User: The target is toluene-4-monooxygenase system protein D: MKNPVGPILRMGDEVEQVIAAIEDDNPDKEIEVVDRGAYVRVQGEDRVVLTEETLRRYLGSEFEIRSLETMMSSFAGRAITTSGAIVWERISARKAAAAGKGVRA

The starting nanobody, numbered sequentially like the target, is: EVQLVESGGRLVRTGGSLRLSCAASGSISGIDIMGWFRQAPGKEREVVALINIGGGRTWHADFVKGRFTISRDNAKNTVYLQMNSLKPEDTAVYYCAADDAVTLEQYWGQGTQVTVSS

In silico complex, binder last:
């Protein structure tokens, strides 16, 4: 995999459900799941999407995507959160230069 | 081939402070996470703190939150663990780890002993 992107999830009761949701939201991609004991690396090539809609199918209708932050210790690539999804994507050369001066949320 | 070298572990008193260092060398271009783990006698190794190499985002385990801070010197490929308000329960061997997202290899240092006396 040339440009792996995706979350690093702390091990917990919900990790398998989050992985399943990621796989459902990225049906055209091979999702690598690497268990490191204390955390799990979940990644795909270039761009991985995870929607609140899919998370709620696995974790319940009250689940909010911002709750994922308590499970996510880190991530590969760049993370962009909208009101209904989180996207991990590769860092472009232009954005990497900007991030070198400072990171904005 | 990645090599991690820890330093800074020693005996300190309860309430004291200590800074651990981990220098990374070798083929480090794929490393996206570094972190600190610890293993006390008779216990399983546990994650203490993680840092994202690109963006500098940090994560700390609840049992060290507010007391330990992970940081990185971008120029030296060195990760630090600042340990404040140390307790006897923090006594352990502390390991530096690095994780490569491209090769999926994980690397470990040899560990540095931290002992907190009452």
């Amino acid at each position: 995999m040339k440009n792996p992107v995706g979350p690093i999830l702390r091990m917990g009761d919900e990790v398998e459900q989050v992985i399943a949701a990621i796989e459902d939201d990225n049906p055209d991609k091979e999702i690598e799941v690497v268990d490191r004991g204390a955390y799990v690396r979940v990644q795909g090539e270039d761009r991985v999407v995870l929607t609140e809609e899919t998370l709620r199918r696995y974790l319940g209708s009250e689940f909010e995507i911002r709750s994922l932050e308590t499970m996510m210790s880190s991530f590969a690539g760049r993370a962009i959160t909208t009101s209904g999804a989180i996207v991990w994507e590769r860092i472009s050369a232009r954005k990497a230069a900007a991030a070198g001066k400072g990171v904005r949320a | 081939e990645v090599q991690l070298v820890e330093s800074g572990g020693r005996l300190v008193r309860t309430g004291g402070s200590l800074r651990l260092s981990c220098a990374a060398s070798g083929s480090i271009s794929g490393i996206d996470i570094m972190g600190w783990f610890r293993q006390a006698p008779g216990k399983e190794r546990e994650v203490v703190a993680l840092i994202n190499i690109g963006g500098g985002r940090t994560w700390h385990a609840d049992f060290v939150k507010g007391r330990f801070t992970i940081s990185r010197d971008n120029a030296k490929n060195t990760v630090y663990l600042q340990m404040n308000s140390l307790k006897p329960e923090d006594t352990a061997v502390y390991y530096c780890a690095a994780d490569d997202a491209v090769t999926l290899e994980q690397y470990w240092g040899q560990g540095t002993q931290v002992t907190v006396s009452s």

Expert: All structures and binding effects here are computed estimates that still need experimental confirmation.

User: The first step is I33L in CDR1, where isoleucine rests against target I8 and S74. By your best estimate, does it strengthen, weaken or preserve binding?

Expert: It strengthens it, by this estimate, and is carried forward. Leucine keeps target I8 and trades S74 for Y39. Branching farther from the backbone probably helps it fit these hydrophobic neighbors.

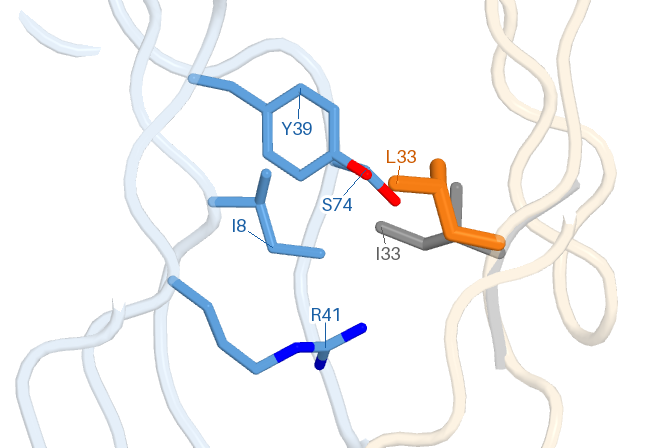
I33L with target I8, Y39, R41 and S74, showing the old side chain in gray, the new in orange and the target's residues in blue. Throughout, dashed lines are the polar contacts of just the one model drawn; the text goes by what most predictions agree on, which may be fewer bonds.

User: In CDR2, neither I53 nor G54 has a lasting target contact. What's the binding verdict on I53V with G54F?

Expert: Favorable: stronger predicted binding, so both stay. V53 still has no steady partner, while F54 meets target I91. That added hydrophobic contact could explain the gain, though neither change is tested alone.

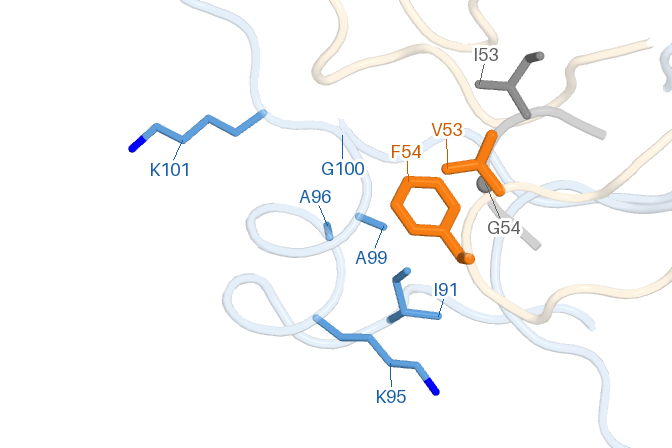
I53V and G54F with target I91, K95, A96 and K101.

User: Binder W59 lies against target R10 and S73. Gain, loss or no change from W59D?

Expert: A predicted gain, and D59 joins the running best. This CDR2 aspartate forms a salt bridge with target R10 and a hydrogen bond to S73. A small acid seems to suit this polar, positive spot better than a bulky ring.

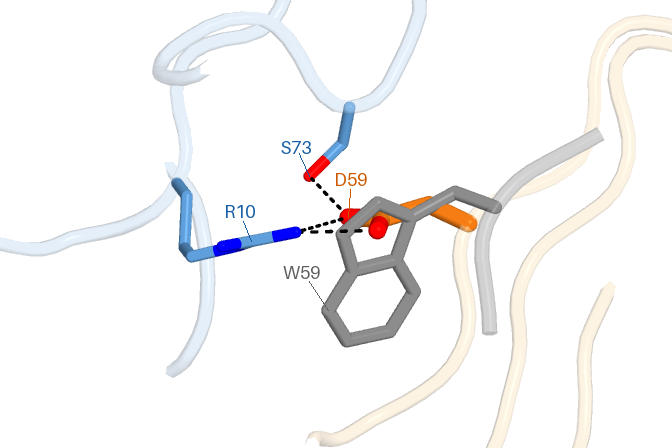
W59D with target R10 and S73.

User: S29 in CDR1 has no regular target partner. Does the S29Y variant retain less affinity than the running best?

Expert: No, it is predicted to retain about the same, so S29 stays. Tyrosine only grazes target K101 and G102. Binder V53 and F54 also pick up contacts, with no evident benefit.

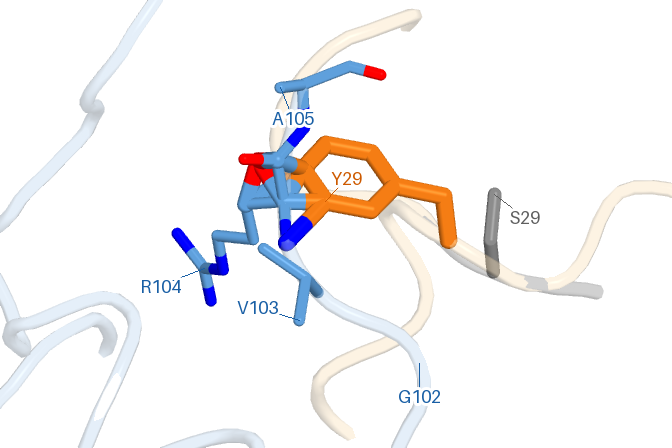
S29Y with target G102, V103, R104 and A105.

User: Binder L50 touches target Y39, while binder L104 touches target V34 and hydrogen-bonds to R36 through its backbone. After L50F with L104I, is binding more or less avid?

Expert: Less avid, the prediction suggests, and both are dropped. Those contacts survive, and I104 also reaches target E32, so the contacts leave the loss unexplained.

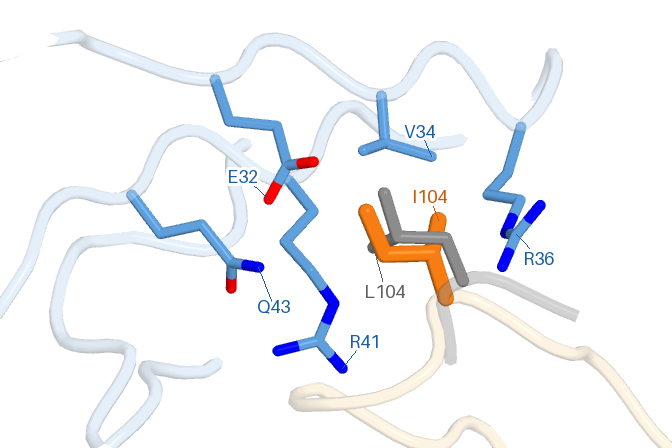
L104I with target E32, V34 and R36.

User: Does L50Q, replacing that CDR2 leucine beside target Y39, weaken the interaction?

Expert: No, the modelled interaction is essentially unaffected, and L50 remains. Glutamine still touches target Y39, although binder D59 loses its hydrogen bond to target S73. The position apparently tolerates a polar side chain of similar size.

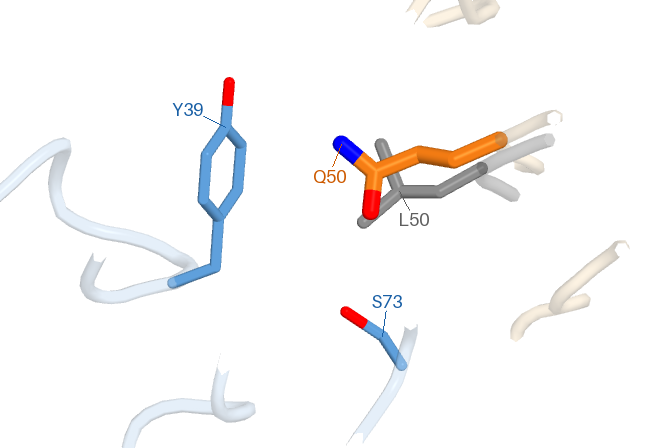
L50Q with target Y39 and S73.

User: Binder R57 forms a salt bridge with target E69, hydrogen-bonds to the backbone of E69, M72 and S73, and touches F75. Binder D99 pairs with target R36 and R41 and hydrogen-bonds to Y39. Would you estimate that R57K with D99E strengthens, weakens or preserves binding?

Expert: It preserves it, by this estimate, and neither is adopted. K57 lies along target S73, S74 and F75 but keeps only the bond to M72. E99 retains the salt bridges and hydrogen bond. Conserving both charges may cushion the swap.

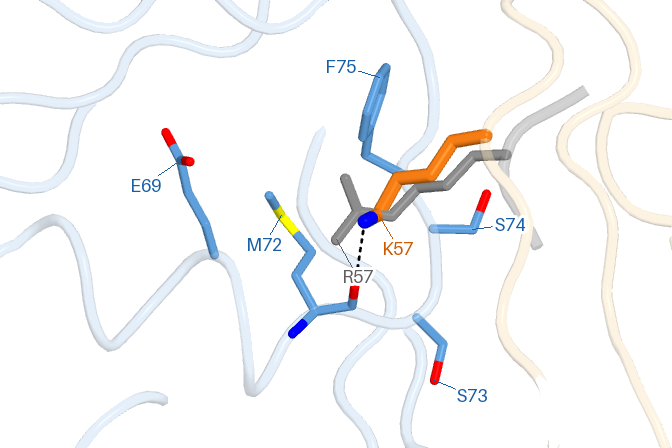
R57K with target E69, M72, S73, S74 and F75.

User: What's the verdict on D99Y, replacing the CDR3 acid that engages target R36, R41 and Y39?

Expert: Unfavorable: much weaker predicted binding, so D99 stays. Tyrosine leans on both arginines, but the salt bridges and the hydrogen bond to target Y39 disappear. This positive patch likely needs a countercharge that a neutral ring cannot supply.

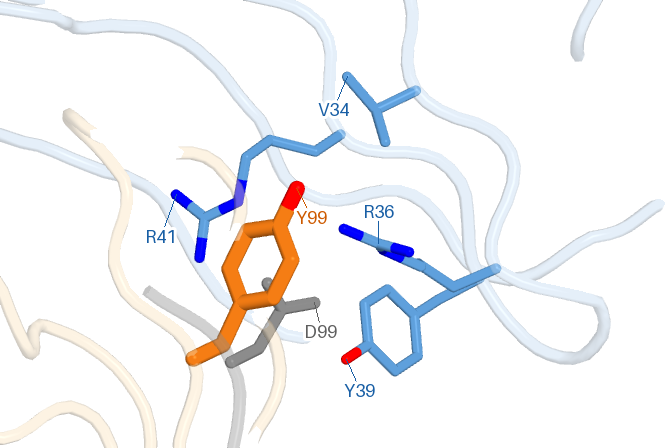
D99Y with target V34, R36, Y39 and R41.

User: D32 in CDR1 forms a salt bridge with target R41, and D100 in CDR3 has no stable contact. Gain, loss or no change from D32Y with D100G?

Expert: A large predicted loss, and both are discarded. Y32 touches target I8 and A76, and both it and the G100 backbone hydrogen-bond to target R41. The missing salt bridge may be responsible, but two acids go at once, and hydrogen bonds to target E69 and Q43 also vanish.

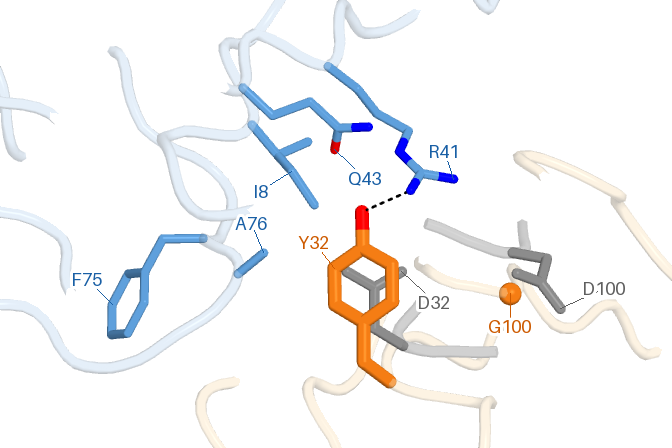
D32Y and D100G with target I8, R41, Q43 and A76.

User: Binder L33 sits against target I8 and Y39, and binder D99 holds the two arginines. Does L33N with D99E retain less affinity than the running best?

Expert: Yes, it is expected to retain less and is set aside. The binder shifts on the target, and N33 hydrogen-bonds to target S74 and the F75 backbone. E99 keeps its salt bridges but loses target Y39. The new polar bonds may not repay the lost hydrophobic contact, though L33N is not isolated.

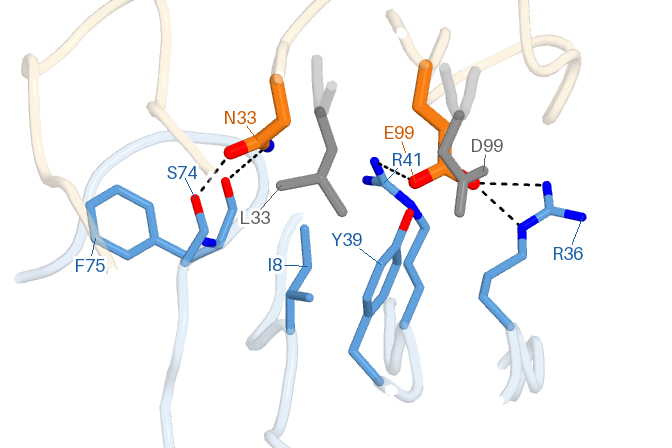
L33N and D99E with target I8, R36, Y39, R41, S74 and F75.

User: Binder D32 pairs with target R41, and binder V102 touches target P4. After D32L with V102I, is binding more or less avid?

Expert: Far less avid, as modelled, so neither is kept. I102 still meets target P4, whereas L32 gives up the salt bridge and rests on target A76. Contacts with target I8 and Q43 are also lost. The missing charge is a plausible cause, but V102I could contribute.

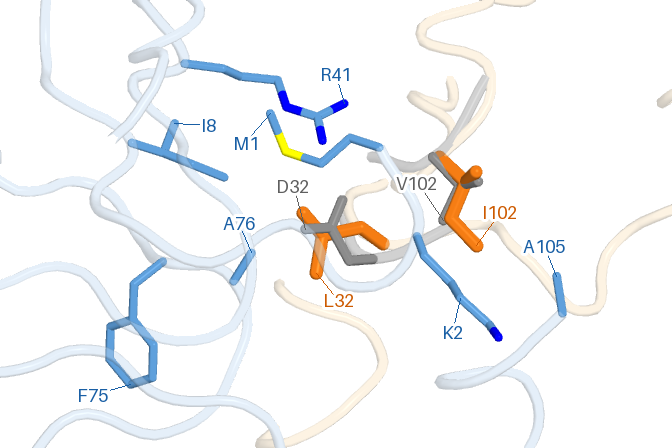
D32L and V102I with target M1, K2, I8, R41 and A76.

User: Does D99E alone, at the site facing target R36, R41 and Y39, weaken the interaction?

Expert: No, the computed interaction is essentially unaffected, and D99 remains. Glutamate preserves the salt bridges and hydrogen bond, suggesting that charge matters more than length here. This also points toward L33N, or the combination, as the cause of that pair's loss.

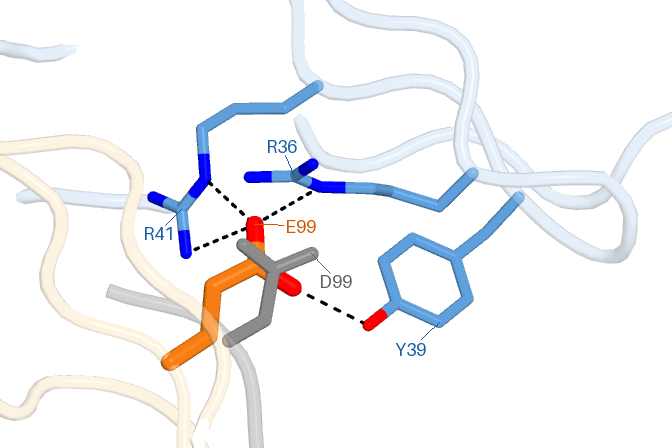
D99E with target R36, Y39 and R41.

User: I28 in CDR1 lacks a steady contact, while L104 in CDR3 meets target V34 and R36. What's your best estimate for I28L with L104I?

Expert: Binding is preserved, by this estimate, and the running best stands. L28 merely brushes target K101, while I104 keeps target V34 and the backbone bond to R36. Since isoleucine seems acceptable here, L50F becomes the likelier cause of the earlier loss with L104I.

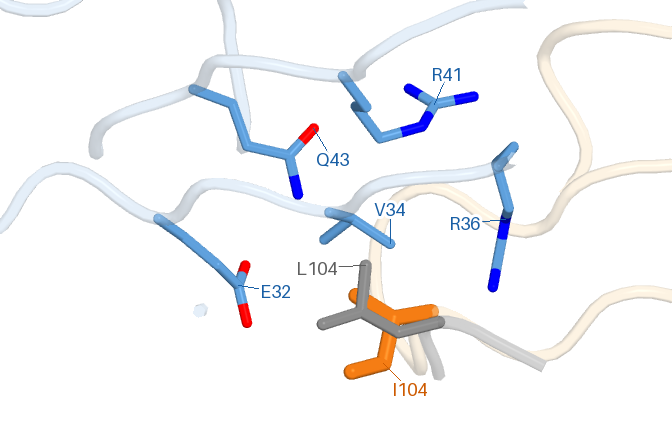
L104I with target E32, V34 and R36.

User: What's the verdict on R57K alone, where the CDR2 arginine bonds to target E69, M72 and S73?

Expert: Indifferent: no real change in predicted binding, so R57 stays. Lysine again bonds to the target M72 backbone and lies along S73, S74 and F75. The salt bridge to target E69 appears dispensable in this design.

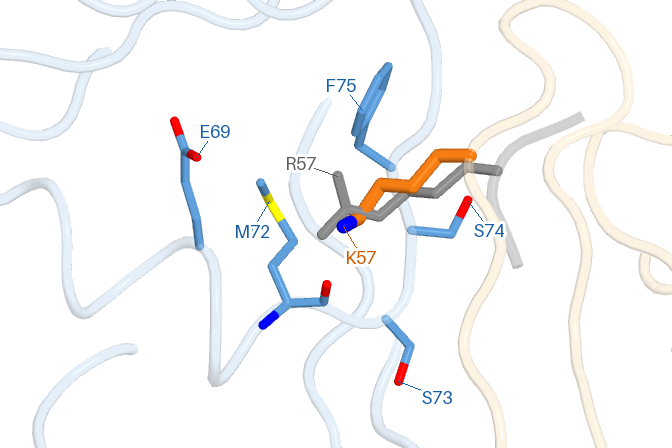
R57K with target E69, M72, S73, S74 and F75.

User: Gain, loss or no change from D32Y alone, replacing the CDR1 partner of target R41?

Expert: A large computed loss, and D32 stays. Tyrosine settles against target A76 and G77 with no salt bridge, and binder K65 ends up near the like-charged target R10. Both features recur in every D32 replacement, which suggests that this acid helps position the binder.

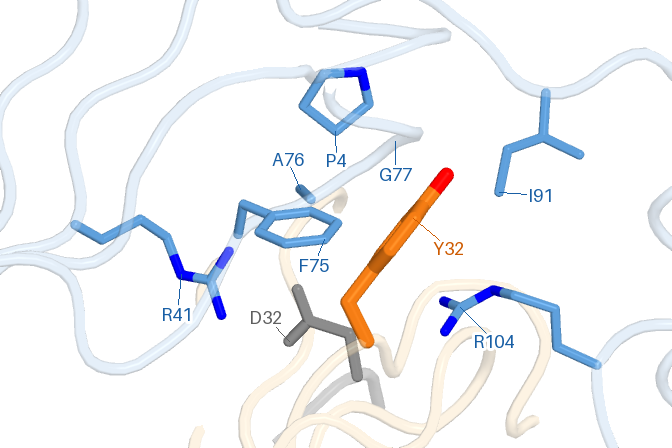
D32Y with target R41, A76 and G77.

User: In CDR3, E105 skims target R36, while Q106 rests on that arginine and hydrogen-bonds to target Y39. Does E105K with Q106Y retain less affinity than the running best?

Expert: No, it is predicted to hold more, and both are carried forward. K105 likewise only skims target R36, and Y106 keeps the glutamine's partners. An aromatic face may suit the flat end of the arginine, but the contacts reveal no clear cause, and neither change can take sole credit.

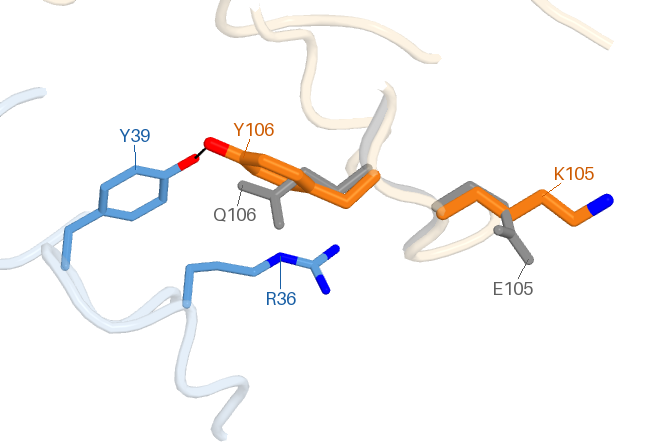
E105K and Q106Y with target R36 and Y39.

User: N52 in CDR2 hydrogen-bonds to target S74 and the F75 backbone, and binder D100 now grazes target R36. After N52L with D100Y, is binding more or less avid?

Expert: Much less avid in the prediction, so both are dropped. L52 touches target F75, but its side chain cannot hydrogen-bond, and Y100 hardly reaches target R36 and R41. Losing the asparagine's bonds probably hurts, as might removing an acid near those arginines.

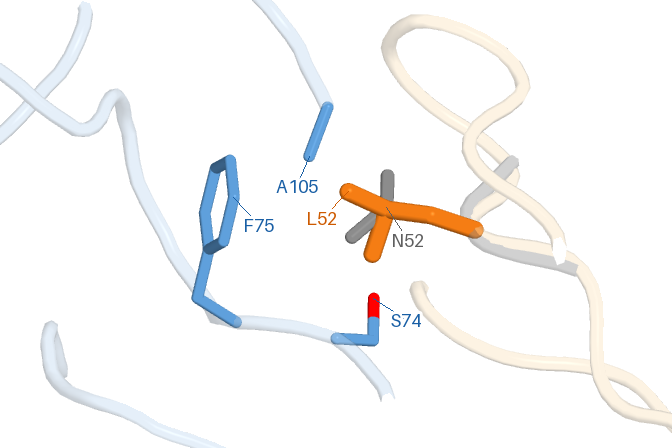
N52L with target S74, F75 and A105.

User: Binder R57 still bonds to target E69, M72 and S73, and binder D99 to target R36, R41 and Y39. Does R57K with D99E weaken the interaction of the present running best?

Expert: Yes, it weakens the predicted interaction and is not kept. E99 holds its bonds, but K57 now only rests on target S73 and S74, without the M72 bond or F75 contact. That may explain why a previously neutral pair carries a cost alongside binder K105 and Y106.

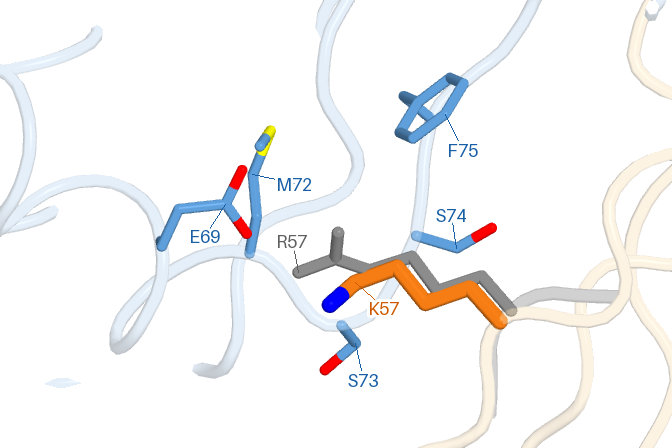
R57K with target E69, M72, S73, S74 and F75.

User: Binder R57 and D59 form salt bridges with target E69 and R10, respectively. Would you estimate that R57Y with D59Q strengthens, weakens or preserves binding?

Expert: It weakens it, by this estimate, and neither is adopted. Y57 touches target S73 and S74, and Q59 keeps the hydrogen bond to target S73. The salt bridges and the arginine's bonds to the target backbone are gone, a likely cost that cannot be divided between the changes.

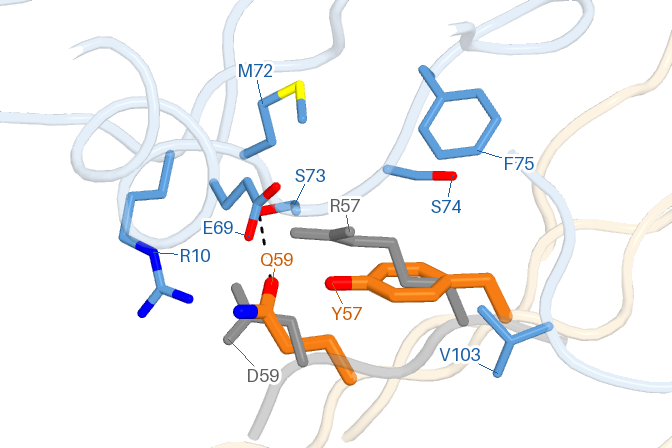
R57Y and D59Q with target R10, E69, S73 and S74.

User: Which design is best overall?

Expert: The one carrying I33L, I53V, G54F, W59D, E105K and Q106Y has a confidently modelled interface and is predicted to bind far better than the start: EVQLVESGGRLVRTGGSLRLSCAASGSISGIDLMGWFRQAPGKEREVVALINVFGGRTDHADFVKGRFTISRDNAKNTVYLQMNSLKPEDTAVYYCAADDAVTLKYYWGQGTQVTVSS

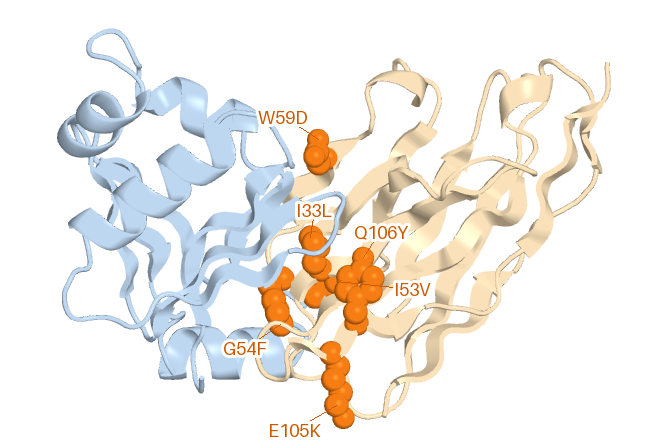
The final complex, with the target pale blue, the binder pale orange and side chains that differ from the start as orange spheres.

User: What does this target want from a binder?

Expert: The predictions favor acids facing its arginines: binder D32 for target R41, aspartate or sometimes glutamate at binder 99 for target R36 and R41, and binder D59 for target R10. They also favor hydrogen-bond donors, binder N52 and R57, along the target backbone between E69 and F75.

Around these, they prefer binder L33 against target I8 and Y39, and leucine or isoleucine at binder 104 against target V34. Aromatic binder F54 near target I91 and binder Y106 near target R36 belong to favorable pairs, with V53 and K105 respectively.

Above all, the predictions argue against replacing binder D32 or D99 with bulky neutral residues. Paired changes also cast doubt on N33, F50 and L52 in the binder, and even a conservative swap such as R57K needs rechecking once other positions change.